# Designing a nanobody against Synechococcus Exoribonuclease II

Target, Exoribonuclease II from an unclassified Synechococcus (possibly a single domain): MREGLTIAREDQRHWQQVWFERHQSHQWPVDFLRWLRPQDRLGLVRLDELAMDVAAECPAGSLPGDALLLRVDQVDSQCDQLRLLALAR

Starting nanobody, numbered sequentially along the chain: QVQLVESGGGLVQSGDSLRLSCTASGRTFSKADTGWYRQAPGKRRELVADIGDDGDIEYADSVKGRFTISRDNTKDTVYLQMNSLKPEDTAVYYCNAFVFRLNQGYWGKGTQVTVSS

Here is the predicted structure of the unmutated complex.
């Protein structure tokens, strides 16, 4: 029922923000998948805990398959703000 | 829920051509970065070709001049035309999309391309 809650959720972005807001102090193992905007160090990472691939700032030189540690840098679901940071383990 | 379905893979000989297709369900590619990645056994997944949401195209150096990526937003489909195939192009080819509005990436299950000499 929960994550399958019909789910007519129109904005997964908002759900992500609320979820990360509730878990701001946590860190998660993620796998680096590919660069999205390398000049901004924005990469795509796999967060297995949510079964989602999301954007995060990643270490320069990251390669597909690298194991990183994801944390929340900034989040405010009411201001449409989410900044995730992935660090080398 | 977005699903990406690749097709067009197969076994071909060196020098042949193949065209891969990736069709999205439930979403349009006009608002996403979309592209092709490949992974050979024992190697890391690598970029082949990518079209940004702004239309900018990038190719891996190893495929420039041989492969062409294109996108048809009316069909929610991205294509990879692969010409002059070489045995080193042998890999599973994956379609990827990142939808900025959703902060969400999607991968297809992949399609095998095998190039024999």
């Amino acid at each position: 029922m929960r994550e399958g809650l019909t789910i007519a959720r129109e904005d997964q972005r908002h759900w992500q923000q609320v979820w990360f807001e509730r878990h701001q102090s946590h860190q998660w193992p993620v796998d680096f998948l590919r660069w999205l905007r390398p000049q901004d160090r924005l990469g795509l990472v796999r967060l297995d805990e949510l079964a989602m691939d999301v954007a995060a700032e990643c270490p320069a030189g990251s390669l597909p398959g690298d194991a990183l540690l994801l944390r929340v840098d900034q989040v405010d679901s009411q201001c449409d703000q989410l900044r995730l940071l992935a660090l080398a383990r | 829920q977005v699903q990406l379905v690749e097709s067009g893979g197969g076994l071909v000989q060196s020098g042949d051509s193949l065209r891969l297709s990736c069709t999205a369900s439930g979403r349009t590619f006009s608002k996403a970065d979309t592209g092709w990645y490949r992974q050979a056994p024992g190697k890391r997944r690598e970029l082949v070709a990518d079209i940004g949401d702004d239309g900018d195209i990038e190719y891996a150096d190893s495929v420039k001049g041989r492969f062409t990526i294109s996108r048809d937003n009316t069909k929610d489909t991205v294509y990879l035309q692969m010409n002059s195939l070489k045995p080193e192009d042998t890999a599973v080819y994956y379609c990827n999309a990142f939808v900025f509005r959703l902060n969400q990436g999607y991968w297809g299950k992949g399609t095998q391309v095998t190039v024999s000499s």

Every structure here is computed, and each verdict on binding comes from evaluating those models, not from measurement.

## 1. T34N

Problem: Binder T34, in CDR1, has no consistent contact with the target. How does T34N compare with the starting design, our first reference?

Solution: The predicted effect is strongly negative, and no reliable pose emerges. Contacts do not explain this.

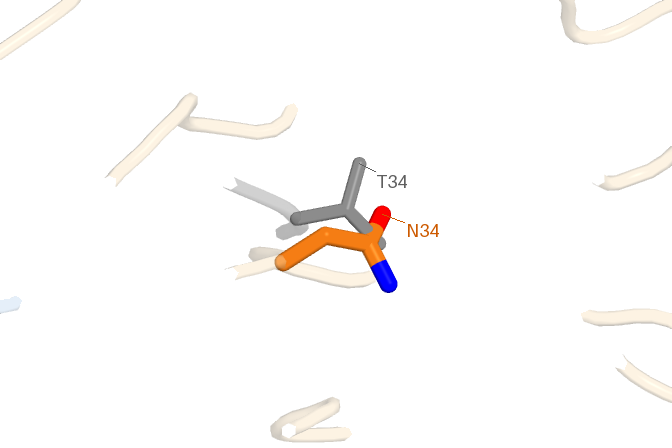
T34N, with no target residue near enough to draw; close-ups show old side chains gray, new ones orange and target residues blue. In every panel, a dashed line is a polar contact in that particular model; the discussion ignores those that don't recur across predictions.

## 2. N96V and Q104G

Problem: In CDR3, N96 hydrogen-bonds to and rests against target R34, while Q104 lies against target M52. What follows from N96V with Q104G?

Solution: A large negative effect is predicted, with the binder's placement uncertain. Valine cannot keep a side-chain hydrogen bond and glycine removes a side chain altogether, so either could be responsible.

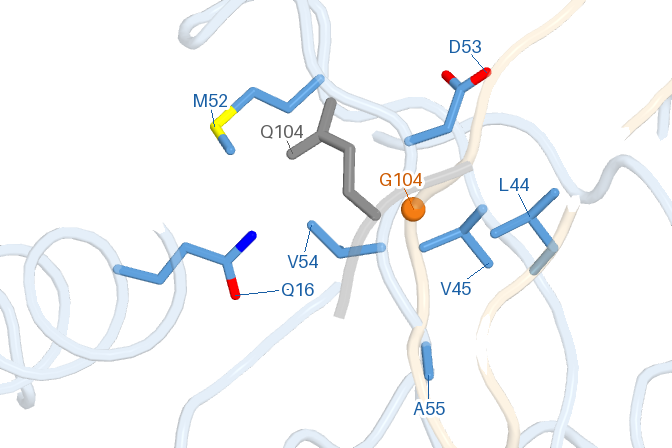
Q104G on the reference pose, near target Q16, M52 and D53.

## 3. F98K and R101I

Problem: CDR3's F98 sits against target L36, L44 and A55, and R101 grazes target E10 and R13. How do F98K and R101I fare?

Solution: The prediction is sharply negative and the pose unresolved. Putting charged lysine on a hydrophobic patch is a plausible cause, though R101I may contribute.

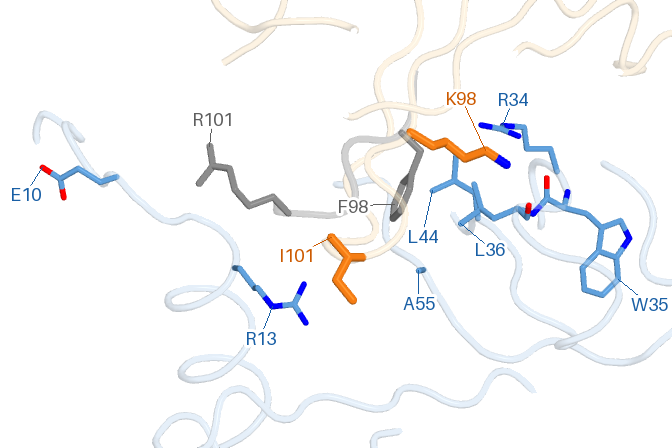
F98K and R101I on the reference pose, with target R13, L36, L44 and A55.

## 4. D50E and L102Y

Problem: D50, in CDR2, forms a salt bridge with target R34. L102, in CDR3, brushes target Q12, R13 and Q16. What do D50E and L102Y do?

Solution: Their predicted effect is strongly negative, leaving no dependable pose. Glutamate keeps the charge, but its extra length may misalign the bridge. This mutant alone cannot separate the two substitutions.

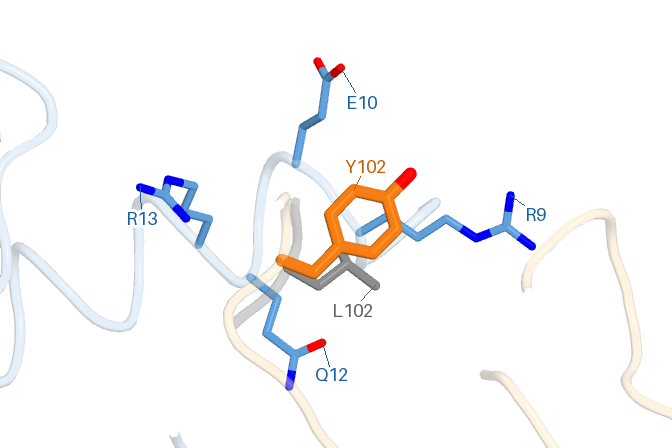
L102Y beside target R9, Q12 and R13.

## 5. D33R and F98L

Problem: CDR1's D33 makes a salt bridge with target R37, and F98 covers the hydrophobic patch. What comes of D33R with F98L?

Solution: The model gives a large negative effect and cannot settle on a pose. The new arginine may repel target R37, and leucine may cover the patch less fully.

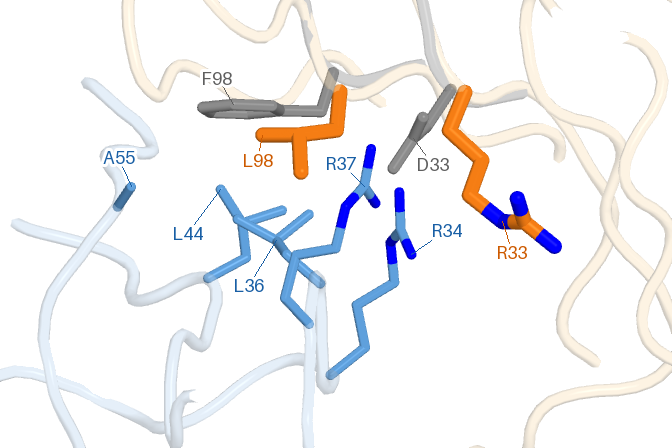
D33R and F98L on the reference pose, with target L36, R37, L44 and A55.

## 6. D33S and G52Y

Problem: D33 pairs with target R37, while G52, in CDR2, has no regular partner. How does D33S with G52Y compare?

Solution: The predicted effect is strongly positive, and this mutant becomes the reference. S33 hydrogen-bonds to target R34 and the backbone of target L36, and also rests on L36. Y52 lies against target L36 and P38. A small polar residue and an added ring probably fit this strand closely enough to outweigh the lost salt bridge, though their shares are unknown.

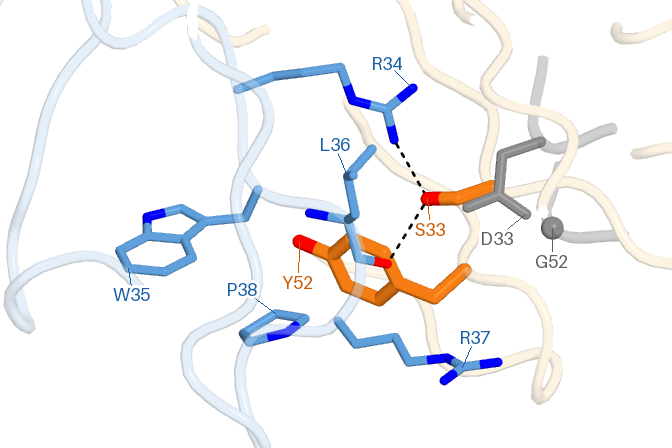
D33S and G52Y along target R34, L36, R37 and P38.

## 7. G35A

Problem: CDR1's G35 only skims target R34. What does G35A do?

Solution: The prediction is negative, so the reference stands. A35 and framework L47 now press on target R34, and framework Y37 hydrogen-bonds to the backbone of target L33. However, S33 loses its contacts with target L36, and binder R45 nears the like-charged target R46. The methyl seems to shift the fit at a net cost in this background.

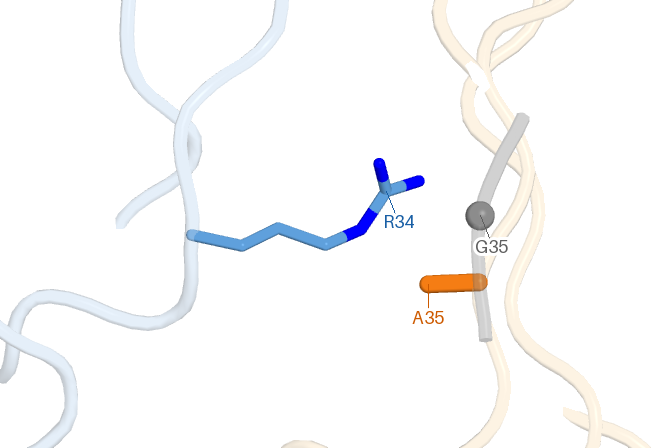
G35A next to target R34.

## 8. T34N and G105A

Problem: In the current reference, T34 lightly touches target R34, and CDR3's G105 has no lasting contact. What happens with T34N plus G105A?

Solution: A positive effect is predicted, and both substitutions enter the reference. N34 makes a backbone hydrogen bond to target R34, while A105 meets target L44, plausibly extending the hydrophobic contact. Binder Y52 and D53 gain packing on target W35 and R37, respectively. T34N was costly alone in the starting design, so the difference may lie in G105A or in the changed background.

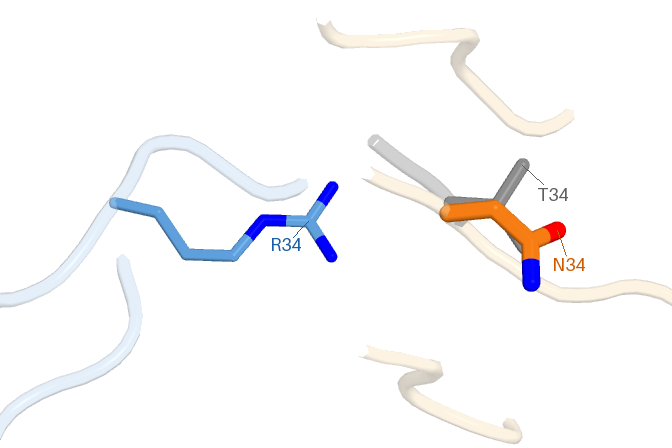
T34N beside target R34.

## 9. N103F

Problem: CDR3's N103 now makes only glancing contact with target R13, Q16 and A55. How does N103F fare?

Solution: The predicted effect is about neutral, and the reference stays. F103 settles against target R13 and A55, but this added contact apparently contributes little.

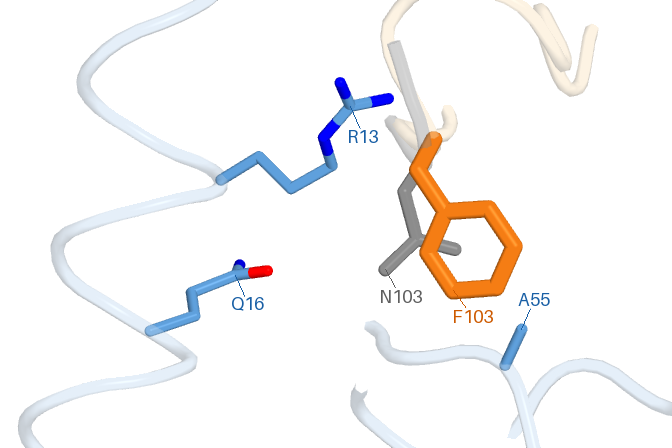
N103F among target R13, Q16 and A55.

## 10. N34R

Problem: Binder N34 hydrogen-bonds through its backbone to target R34. What follows from N34R?

Solution: The computed effect is negative, so N34 remains. The backbone bond survives, but binder D53 stops packing on target R37, and binder Q104 leaves target Q12. Added bulk, or positive charge near the target's arginines, may be the cause.

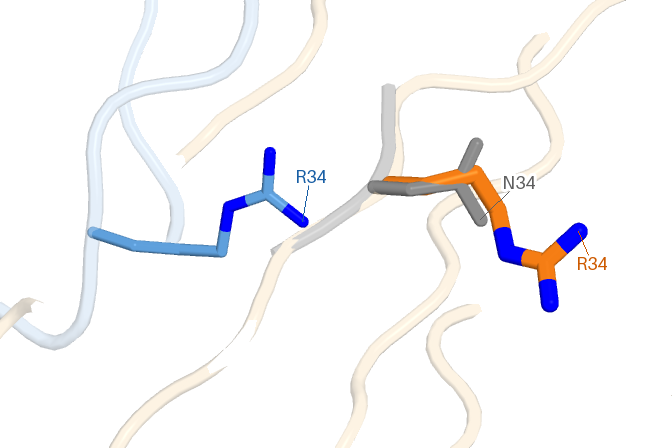
Binder substitution N34R beside target R34.

## 11. D50F and L102P

Problem: D50 pairs with target R34, and L102 grazes target R13. What do D50F and L102P do?

Solution: The prediction turns strongly negative, with no trustworthy pose. Phenylalanine cannot form the salt bridge, and proline may distort CDR3. Either could account for the loss.

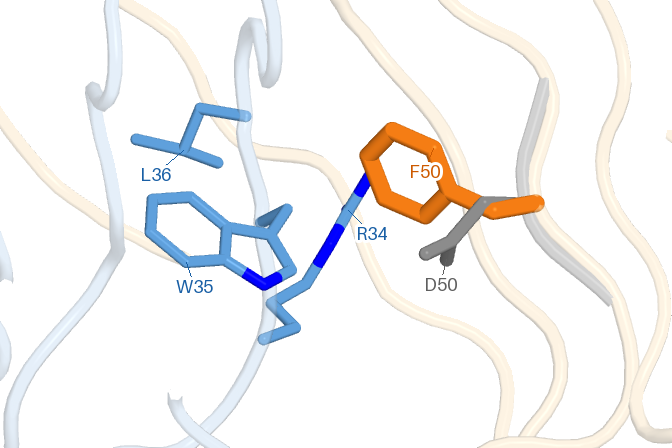
D50F on the reference pose, facing target R34, W35 and L36.

## 12. D54L and F98L

Problem: CDR2's D54 brushes target Q39, while F98 rests on target L36, L44 and A55. How does D54L with F98L compare?

Solution: A large negative effect is predicted, and the pose is uncertain. All three mutants that replace F98 fare this way, which suggests that its ring matters, although each carries a second substitution.

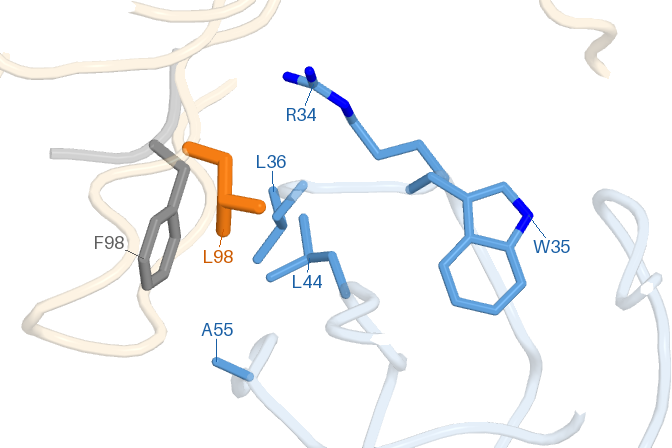
F98L on the reference pose, over target L36, L44 and A55.

## 13. G35A

Problem: G35 still skims target R34, in a reference that now carries N34 and A105. What does G35A do here?

Solution: The predicted effect is positive, making this the new reference. As in mutant 7, A35 and L47 press on target R34, and Y37 bonds to the backbone of target L33. This time S33 keeps its packing on target L36, though S33 and N34 each lose a hydrogen bond. The contacts only partly explain the reversal, but the methyl's value evidently depends on the rest of the binder.

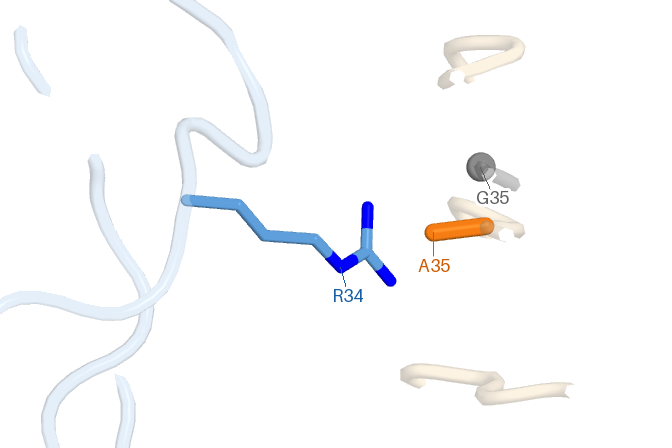
G35A against target R34.

## 14. N96R

Problem: N96 hydrogen-bonds to target R34. What comes of N96R?

Solution: On its own, it has a strongly negative predicted effect and yields no reliable pose. Arginine probably crowds and repels target R34. Together with mutant 2, this suggests a need for a compact hydrogen-bond acceptor here.

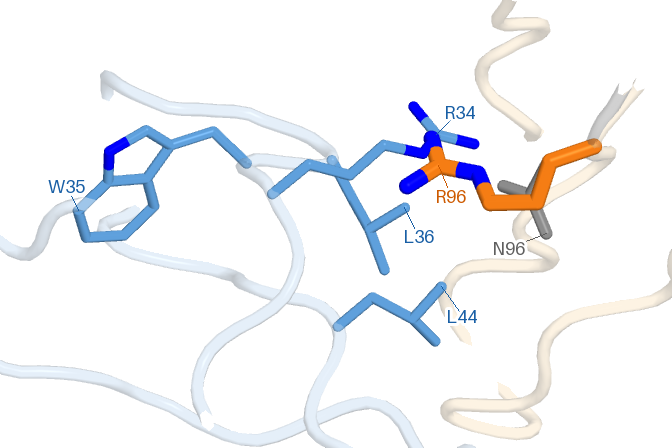
N96R on the reference pose, near target R34, L36 and L44.

## 15. R101Y and L102D

Problem: R101 makes a backbone hydrogen bond to target R13, which L102 just reaches. How do R101Y and L102D fare?

Solution: The prediction is essentially unchanged, and neither is kept. Y101 retains the backbone bond, while D102 contacts target R9 and forms a salt bridge with it. Such a bridge may be worth little if it is exposed to water.

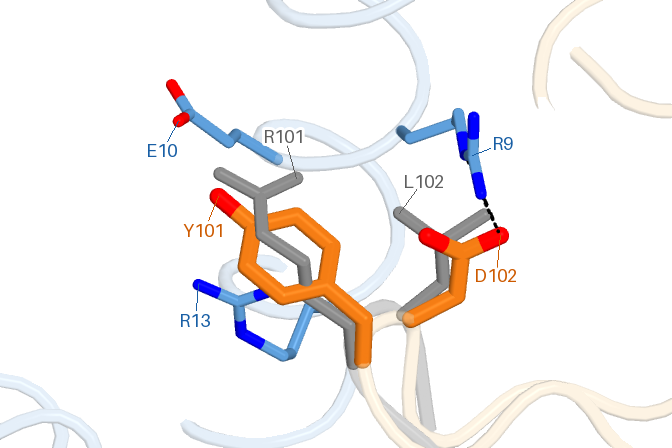
R101Y and L102D near target R9, E10 and R13.

## 16. S33F and F100Y

Problem: S33 hydrogen-bonds to target R34 and touches target L36. CDR3's F100 lies on target L36 and R37. What follows from S33F with F100Y?

Solution: The modelled effect is strongly negative, with no settled pose. Phenylalanine may be too large for serine's place and lacks its hydroxyl, though tyrosine's added hydroxyl could also interfere.

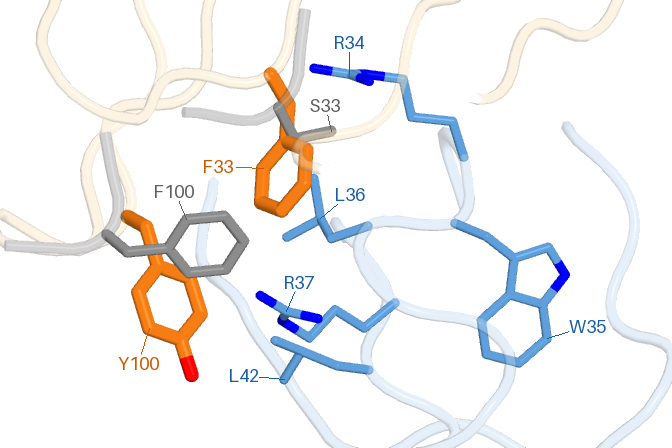
S33F and F100Y around target R34, L36 and R37.

## 17. L102Y

Problem: L102 has only marginal contact with target R13. What does L102Y do alone?

Solution: The predicted effect is roughly nil, so the reference holds. Y102 leans on target R9 without evident benefit. This tolerance points to D50E as the likelier cause in mutant 4, although the background differs.

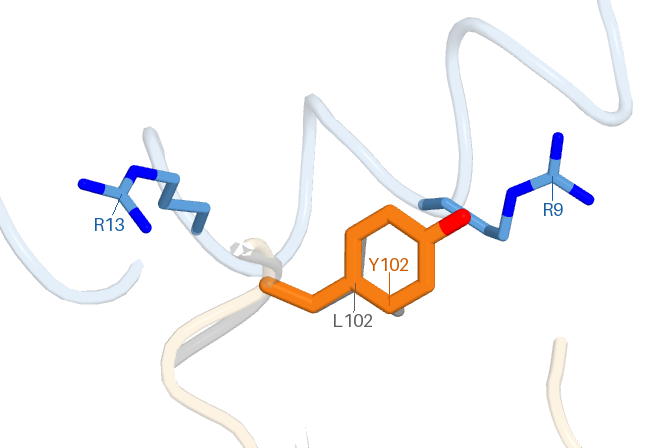
L102Y beside target R9 and R13.

## What this target wants

The best design is mutant 13, carrying D33S, T34N, G35A, G52Y and G105A. Its modelled interface is confident, and it is predicted to bind far better than the starting design.

Final sequence: QVQLVESGGGLVQSGDSLRLSCTASGRTFSKASNAWYRQAPGKRRELVADIYDDGDIEYADSVKGRFTISRDNTKDTVYLQMNSLKPEDTAVYYCNAFVFRLNQAYWGKGTQVTVSS

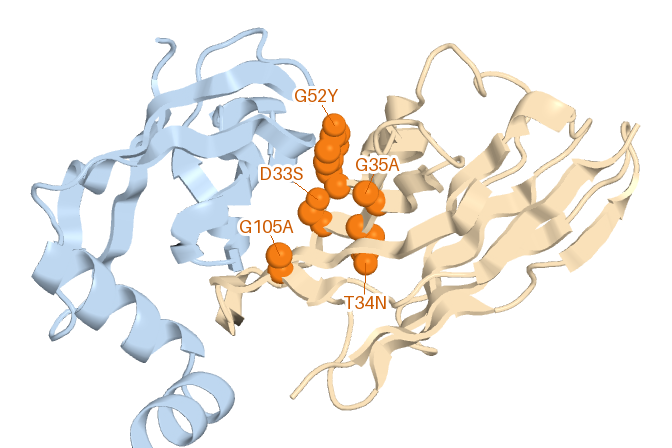
The final complex, with the target pale blue, the binder pale orange and side chains that differ from the start as orange spheres.

The predictions favor a binder that closely surrounds target R34. Binder D50 supplies a short acidic side chain, S33 and N96 provide compact hydrogen-bonding groups, and A35, Y37 and L47 pack around the arginine. Binder D53 pairs with the nearby target R37.

They also favor hydrophobic cover over target L36 and L44, from the rings of binder Y52, F98 and F100 and the methyl of A105. Alanine at binder position 35 helps only in the background containing N34 and A105.

The models argue against arginine at binder positions 34 and 96. Less certainly, since the substitutions came in pairs, they disfavor large residues at 33 and replacement of D50 or F98. Binder positions 101 to 103 accept several substitutions, but their added contacts with target R9 and R13 bring no predicted gain.